# Nanobody variants against a bacterial plasmid stabilization system protein

The starting design is a 119-residue nanobody that rests all three CDR loops on its target, a bacterial plasmid stabilization system protein. All structures and binding outcomes here are computed predictions, and none has been measured.

Target sequence: MYKIEVTKAFQEDIGRLDRKVARLVLDKAEWIAEHPEAARFPLRHMPEDLRGLHKYRAGDYRMFFWIAHERQHMVLYRVLHRSEAYRQLGL

Starting nanobody: QVQLVESGGGLVQAGGSLRLSCAASGSIAPSLSMGWYRQAPGKQRELVATINIVGILDYADSVKGRFTISRDNAKNTVYLQMNSLKPEDTAVYYCRHVVLDGGRRVGYWGQGTQVTVSS

In silico complex, binder last:
């Protein structure tokens, strides 16, 4: 299982979610950390600092993360409502 | 507040080597990306090399095979090894870190270090 790292922004994002949604997001993050090969296609056309970023859709929410295979880490970047994800990231 | 401290610039003969370094201070958050840009007189600032939080590299075509970016995450420091330098590499080299601050992506620049390659 890959080690899960989180950004401070992700911690703040998760804290704003309804408890049931937060649980769903964190359960999926753990599943991906156990199956990192399942994250196969990073988002296209991302700015340089966000290259390799992946998106998982959880209802109206989007979880953004990286897989760092060389360190065997998963890095949780943000979890945003789909409308906020578009506004902040163009996604 | 993040402060970037660059070092390693100078004057060198064509074919020579220099190693630039850039340490970020004042921030404990990992950078989303670190890298180097350069600006020659009368030209726009251009990307030279970057490395992001998960190790993805990006190099300008003009420096591929000659320049190598690396990092030391424990020191929050990025390096640029410049080999086989050419007069056209003469520029001010700027360190850049992009960090996540309060949910915003914020780019910080160093003051720049002059690299001059004589023929």

Residues are numbered sequentially along each chain, not by an antibody scheme. On the target's strands, Tyr77 meets the binder's Leu32 and Leu100, and Trp66 meets the binder's Ile53 and Val54. A nearby target loop is strongly charged: its Glu48 takes hydrogen bonds from the binder's Ser33 and Thr50, while its Asp49 and Arg51 form salt bridges with the binder's Arg105 and Asp58, respectively.

Each variant is made from and compared with the baseline, the best design so far.

## 1. Serine 33 to alanine

Mutating serine 33 to alanine in CDR1 lowers predicted affinity. The serine hydrogen-bonds to the target's Glu48 and lies against Asp49. The variant cannot be placed reliably on the target, but alanine lacks the hydroxyl, so losing that bond is the likely cost.

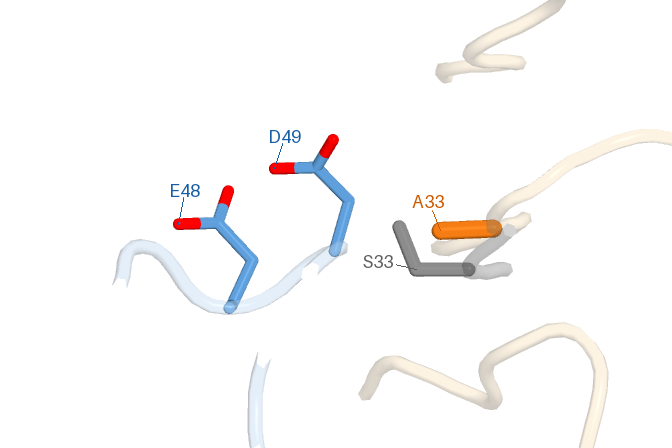
Serine 33 to alanine, with the old side chain in gray, the new one in orange and the target's Glu48 and Asp49 in blue. Throughout, dashed lines are the polar contacts of just the one model drawn; the text goes by what most predictions agree on, which may be fewer bonds.

## 2. Serine 33 to valine

With serine 33 to valine, the design ranks far lower. Its binding geometry is uncertain. Valine also has no hydroxyl for the target's Glu48, and it probably adds to the damage by bringing a branched, nonpolar group up to two carboxylates.

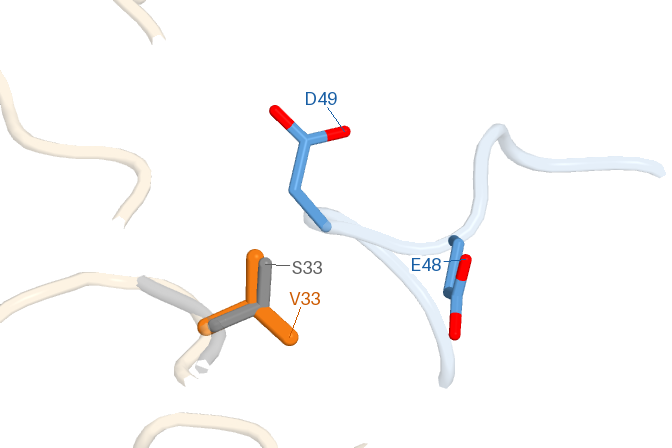
Serine 33 to valine beside the target's Glu48 and Asp49.

## 3. Leucine 32 to valine

Changing leucine 32 to valine in CDR1 is predicted to destabilize the complex greatly. Leucine rests against the target's Tyr77. Valine is one carbon shorter and may not reach the ring, though there is no dependable structure of the variant to confirm this.

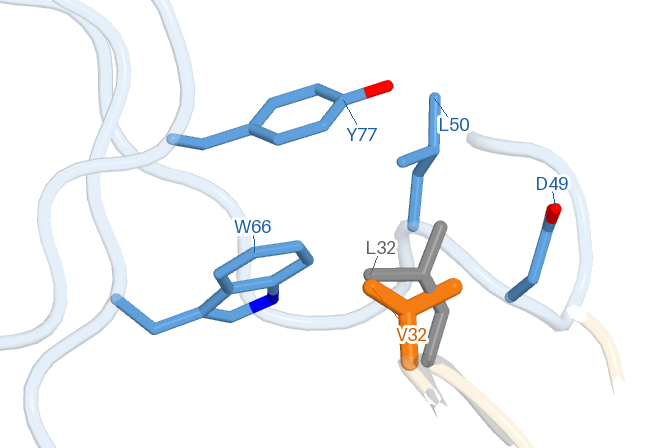
Leucine 32 to valine among the target's Asp49, Leu50, Trp66 and Tyr77.

## 4. Arginine 105 to leucine

Predicted affinity falls sharply on mutating arginine 105 to leucine. This CDR3 arginine pairs with the target's Asp49 and leans on Leu50. The new contacts are unresolved, but leucine cannot form a salt bridge, which suggests that nonpolar contact alone is not enough here.

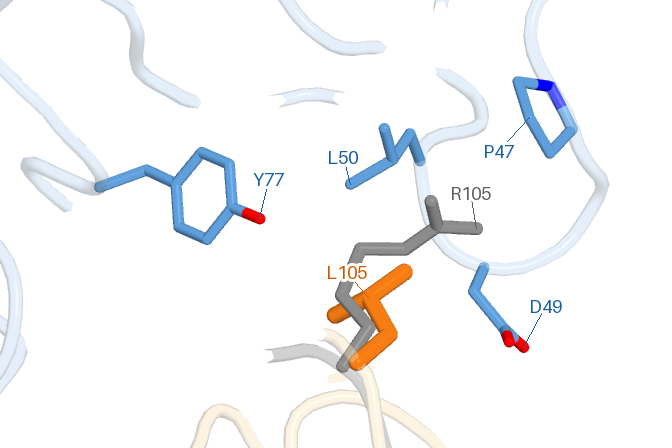
Arginine 105 to leucine near the target's Pro47, Asp49 and Leu50.

## 5. Valine 54 to leucine

Valine 54 to leucine, in CDR2, is predicted to be strongly deleterious. Valine fits against the target's Trp66 and Ala68, whereas the variant yields no trustworthy arrangement. Both side chains are hydrophobic, so the problem is probably leucine's extra length or different branching.

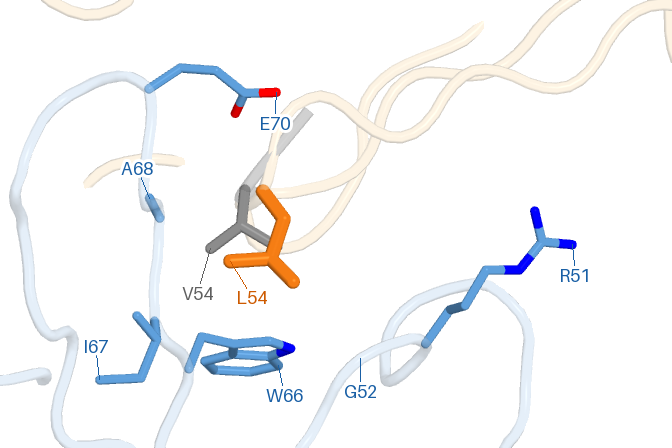
Valine 54 to leucine with the target's Arg51, Gly52, Trp66 and Ala68.

## 6. Leucine 100 to isoleucine

The variant carrying leucine 100 to isoleucine ranks lower. In the baseline, this CDR3 residue touches both the target's helical Ala9 and its Tyr77. Where isoleucine would sit is unclear, but moving the branch closer to the backbone may spoil the fit even at equal size.

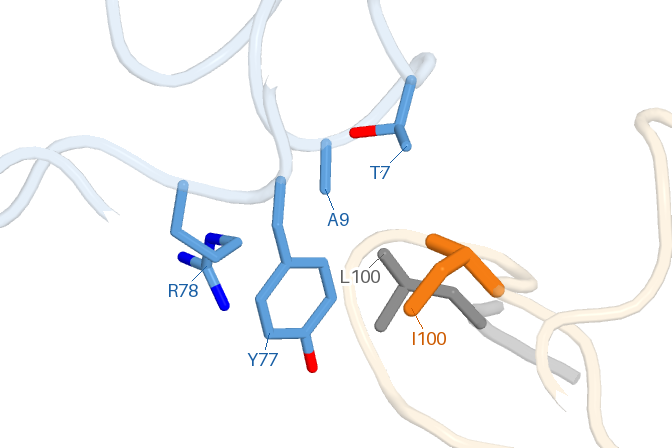
Leucine 100 to isoleucine beside the target's Thr7, Ala9, Tyr77 and Arg78.

## 7. Leucine 32 to histidine

Leucine 32 to histidine brings a large fall in predicted affinity. The modelled complex is too uncertain to show what replaces leucine's contact with the target's Tyr77. A flat, polar ring is plausibly a poor substitute for an aliphatic side chain at this spot.

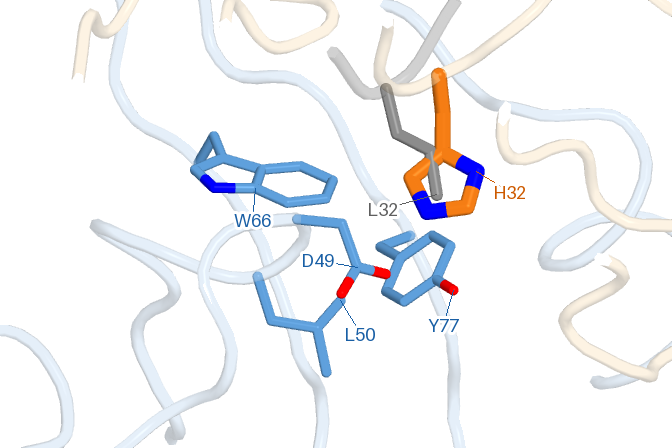
Leucine 32 to histidine near the target's Leu50, Trp66 and Tyr77.

## 8. Leucine 32 to phenylalanine

Mutating leucine 32 to phenylalanine is predicted to be highly deleterious. Phenylalanine could in principle stack with the target's Tyr77, yet no clear binding mode emerges. With smaller, more polar and larger replacements all ranking far lower, the site appears to depend on leucine's particular shape.

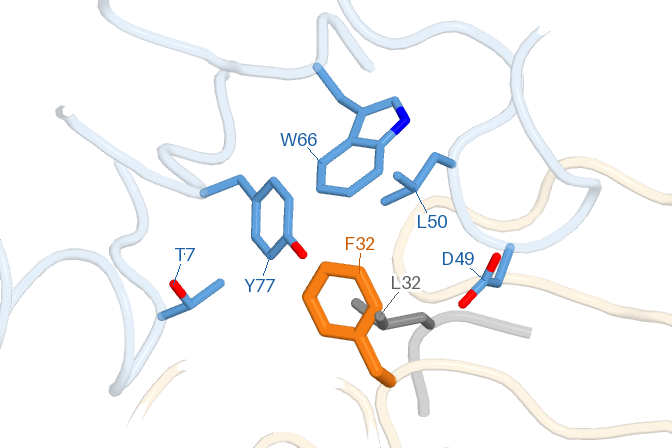
Leucine 32 to phenylalanine among the target's Thr7, Leu50, Trp66 and Tyr77.

## 9. Proline 30 to aspartate

Predicted affinity rises greatly with proline 30 to aspartate in CDR1, and this variant becomes the baseline. Proline has no consistent contact with the target. Aspartate lies against the target's Thr7 and Lys8 and hydrogen-bonds to the backbone of Lys8 and Ala9.

These residues begin a helix, where exposed backbone NH groups typically welcome a carboxylate. Such capping probably explains the gain, which comes despite the loss of a hydrogen bond from the binder's Ile53 backbone to the target's Arg71.

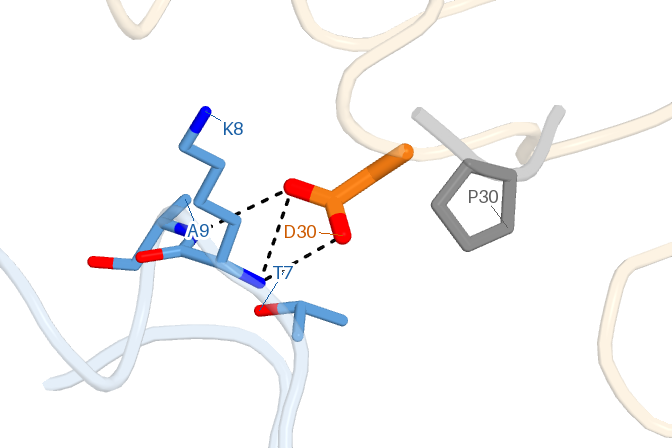
Proline 30 to aspartate by the target's Thr7, Lys8 and Ala9, with the old binder laid onto the new pose.

## 10. Aspartate 30 to leucine

Aspartate 30 to leucine is predicted to destabilize the complex. Leucine still touches the target's Thr7 but makes no hydrogen bonds to Lys8 or Ala9, and the binder's Val54 loses a contact with the target's Val75.

Elsewhere, the binder's Thr50 and Ile53 backbone gain hydrogen bonds to the target's Glu48 and Arg71, respectively, and its Leu100 reaches the target's Thr7. These gains apparently do not replace the helix cap, so Asp30 stays.

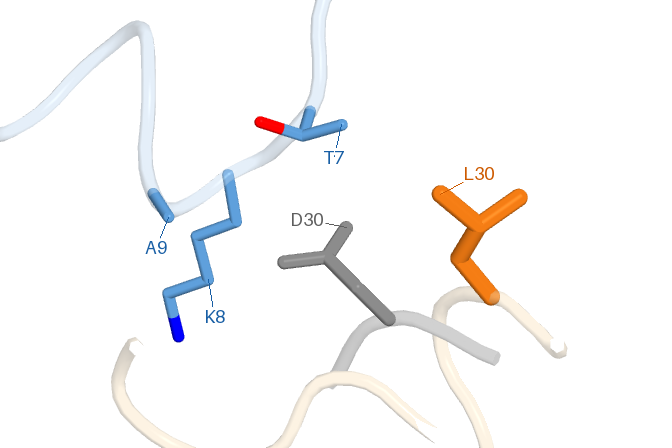
Aspartate 30 to leucine beside the target's Thr7, Lys8 and Ala9.

## 11. Arginine 105 to asparagine

The design ranks far lower after mutating arginine 105 to asparagine. In the current baseline, arginine lies along the target's Pro47 and Leu50 and forms its salt bridge with Asp49. The variant's placement is unreliable, but polarity without positive charge or reach seems no more adequate than leucine.

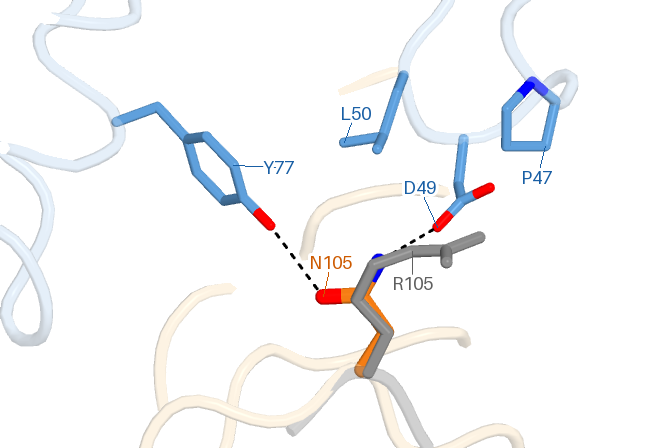
Arginine 105 to asparagine near the target's Pro47, Asp49 and Leu50.

## 12. Isoleucine 53 to glutamine

With isoleucine 53 to glutamine in CDR2, predicted affinity falls. Both side chains contact the target's Trp66, and the binder's Thr50 even regains its hydrogen bond to the target's Glu48, so the contacts alone do not explain the result. A polar amide may simply suit the indole surface less well.

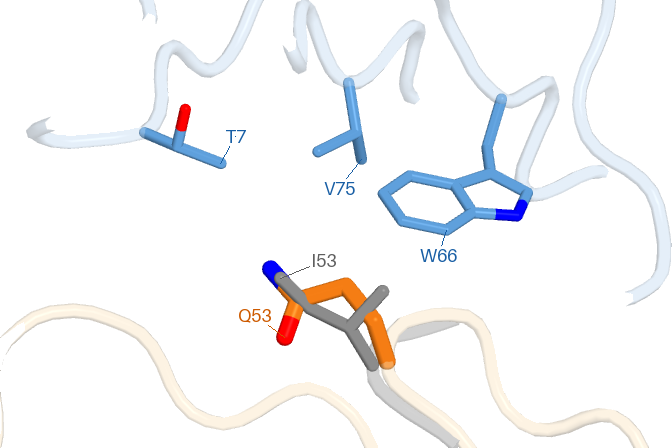
Isoleucine 53 to glutamine with the target's Thr7, Trp66 and Val75.

## 13. Aspartate 58 to threonine

Aspartate 58 to threonine, in CDR2, is predicted to be beneficial and is carried forward. The salt bridge to the target's Arg51 gives way to a hydrogen bond. The backbone of the binder's Leu57 now also bonds to that arginine, and the binder's Thr50 recovers its bond to the target's Glu48.

A neutral threonine may let CDR2 settle better against a target loop that is acidic as well as basic, making the salt bridge dispensable.

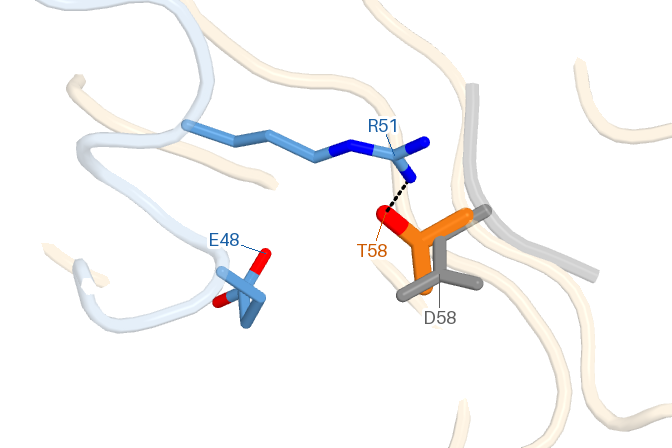
Aspartate 58 to threonine beside the target's Glu48 and Arg51.

## 14. Isoleucine 56 to glutamine

Isoleucine 56 to glutamine ranks lower than the new baseline. This CDR2 isoleucine sits against the target's Arg51, which glutamine only grazes. Arginine has a nonpolar stem beneath its charged tip, and a hydrophobic neighbor probably supports it better than a flexible amide does.

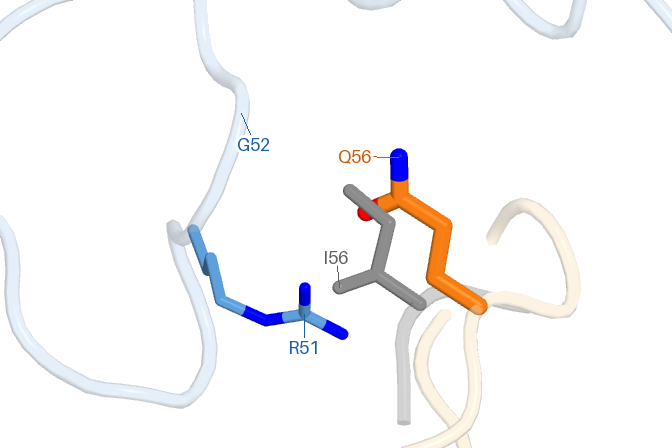
Isoleucine 56 to glutamine near the target's Arg51 and Gly52.

## 15. Valine 98 to lysine

Changing valine 98 to lysine in CDR3 is predicted to stabilize the complex, and the mutation joins the baseline. Valine merely touches the target's Asp49. Lysine keeps that contact and forms salt bridges with both Glu48 and Asp49, a charge match that likely accounts for the improvement.

The binder's Asn52 and Thr58 also come up against the target's Asp49 and Glu48, respectively, while its Arg105 loses contact with the target's Pro47.

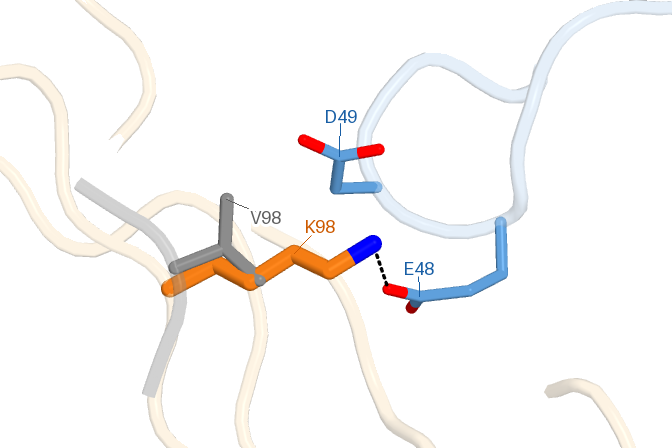
Valine 98 to lysine with the target's Glu48 and Asp49.

## 16. Serine 33 to phenylalanine

Predicted affinity falls steeply with serine 33 to phenylalanine. The ring presses against the target's Glu48 and Asp49 but cannot make serine's hydrogen bond. Glu48 also loses its hydrogen bond and packing with the binder's Thr50, and its contact with the binder's Leu47.

The bulky ring seems to disrupt the whole arrangement around this glutamate, and added packing between the binder's Arg105 and the target's Asp49 does not compensate.

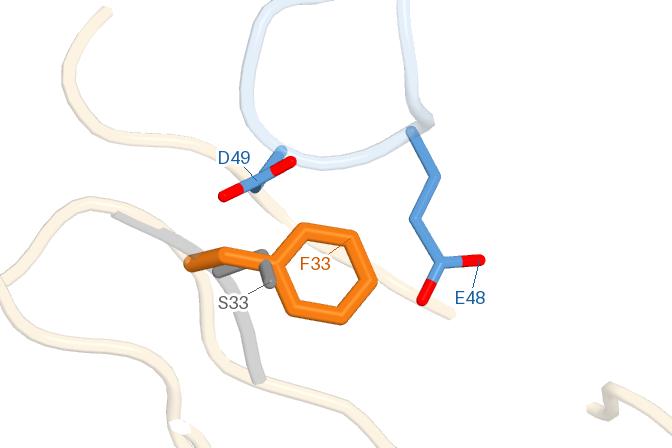
Serine 33 to phenylalanine beside the target's Glu48 and Asp49.

## 17. Aspartate 30 to glutamate

Aspartate 30 to glutamate is predicted to be roughly neutral, so the baseline keeps aspartate. At this stage Asp30 touches the target's Thr7 and hydrogen-bonds to the Lys8 backbone. Glutamate does both and adds packing against Lys8, suggesting that the carboxylate matters more than the length of its tether.

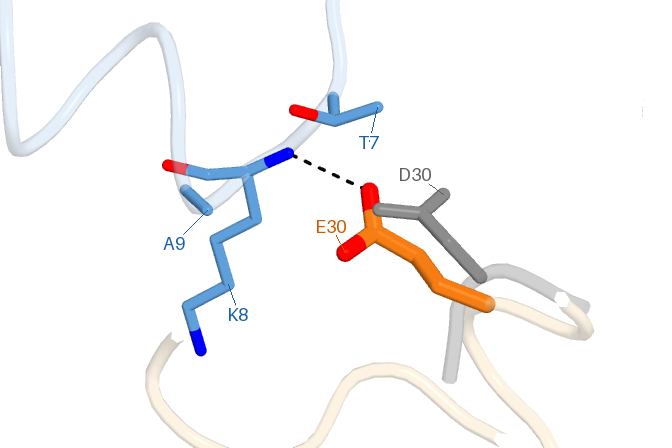
Aspartate 30 to glutamate near the target's Thr7, Lys8 and Ala9.

## The final design

The best design overall combines proline 30 to aspartate, aspartate 58 to threonine and valine 98 to lysine. It ranks far higher than the starting nanobody, and its interface is predicted with confidence.

Final sequence: QVQLVESGGGLVQAGGSLRLSCAASGSIADSLSMGWYRQAPGKQRELVATINIVGILTYADSVKGRFTISRDNAKNTVYLQMNSLKPEDTAVYYCRHKVLDGGRRVGYWGQGTQVTVSS

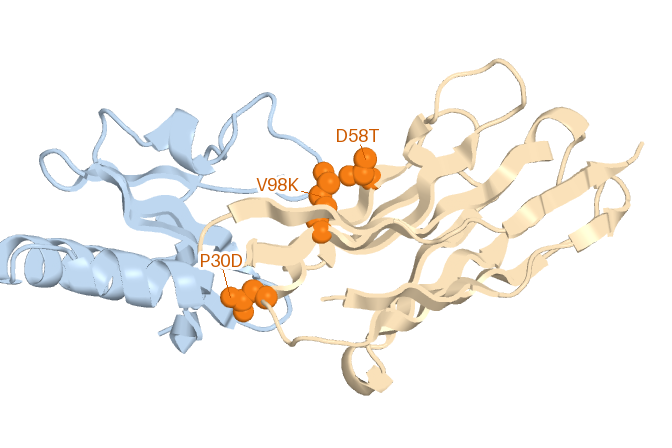
The whole final complex, with the target in pale blue, the binder in pale orange and the side chains that differ from the start as orange spheres.

## What this target wants from a binder

Around the target's Glu48 and Asp49, the predictions favor long, positive side chains and small hydroxyl donors. The binder's Lys98 and Arg105 supply the charge, while its Ser33 and Thr50 supply hydrogen bonds. Beside the target's Arg51, they favor hydrophobic support from the binder's Ile56 and a neutral hydrogen-bonding partner, threonine, at position 58.

At the start of the target's helix, around Lys8 and Ala9, they favor a carboxylate at binder position 30. Aspartate here gives the largest predicted gain, and glutamate serves about as well.

Over the target's Trp66 and Tyr77, they favor aliphatic side chains of specific shapes: the binder's Leu32, Ile53, Val54 and Leu100. Even conservative mutations at 32, 54 and 100 lower predicted affinity.

The predictions therefore argue against reshaping these hydrophobic binder residues, placing a polar amide at 53 or 56, removing the charge at 30 or 105, or trading the small hydroxyl at 33 for a nonpolar side chain, especially a larger one.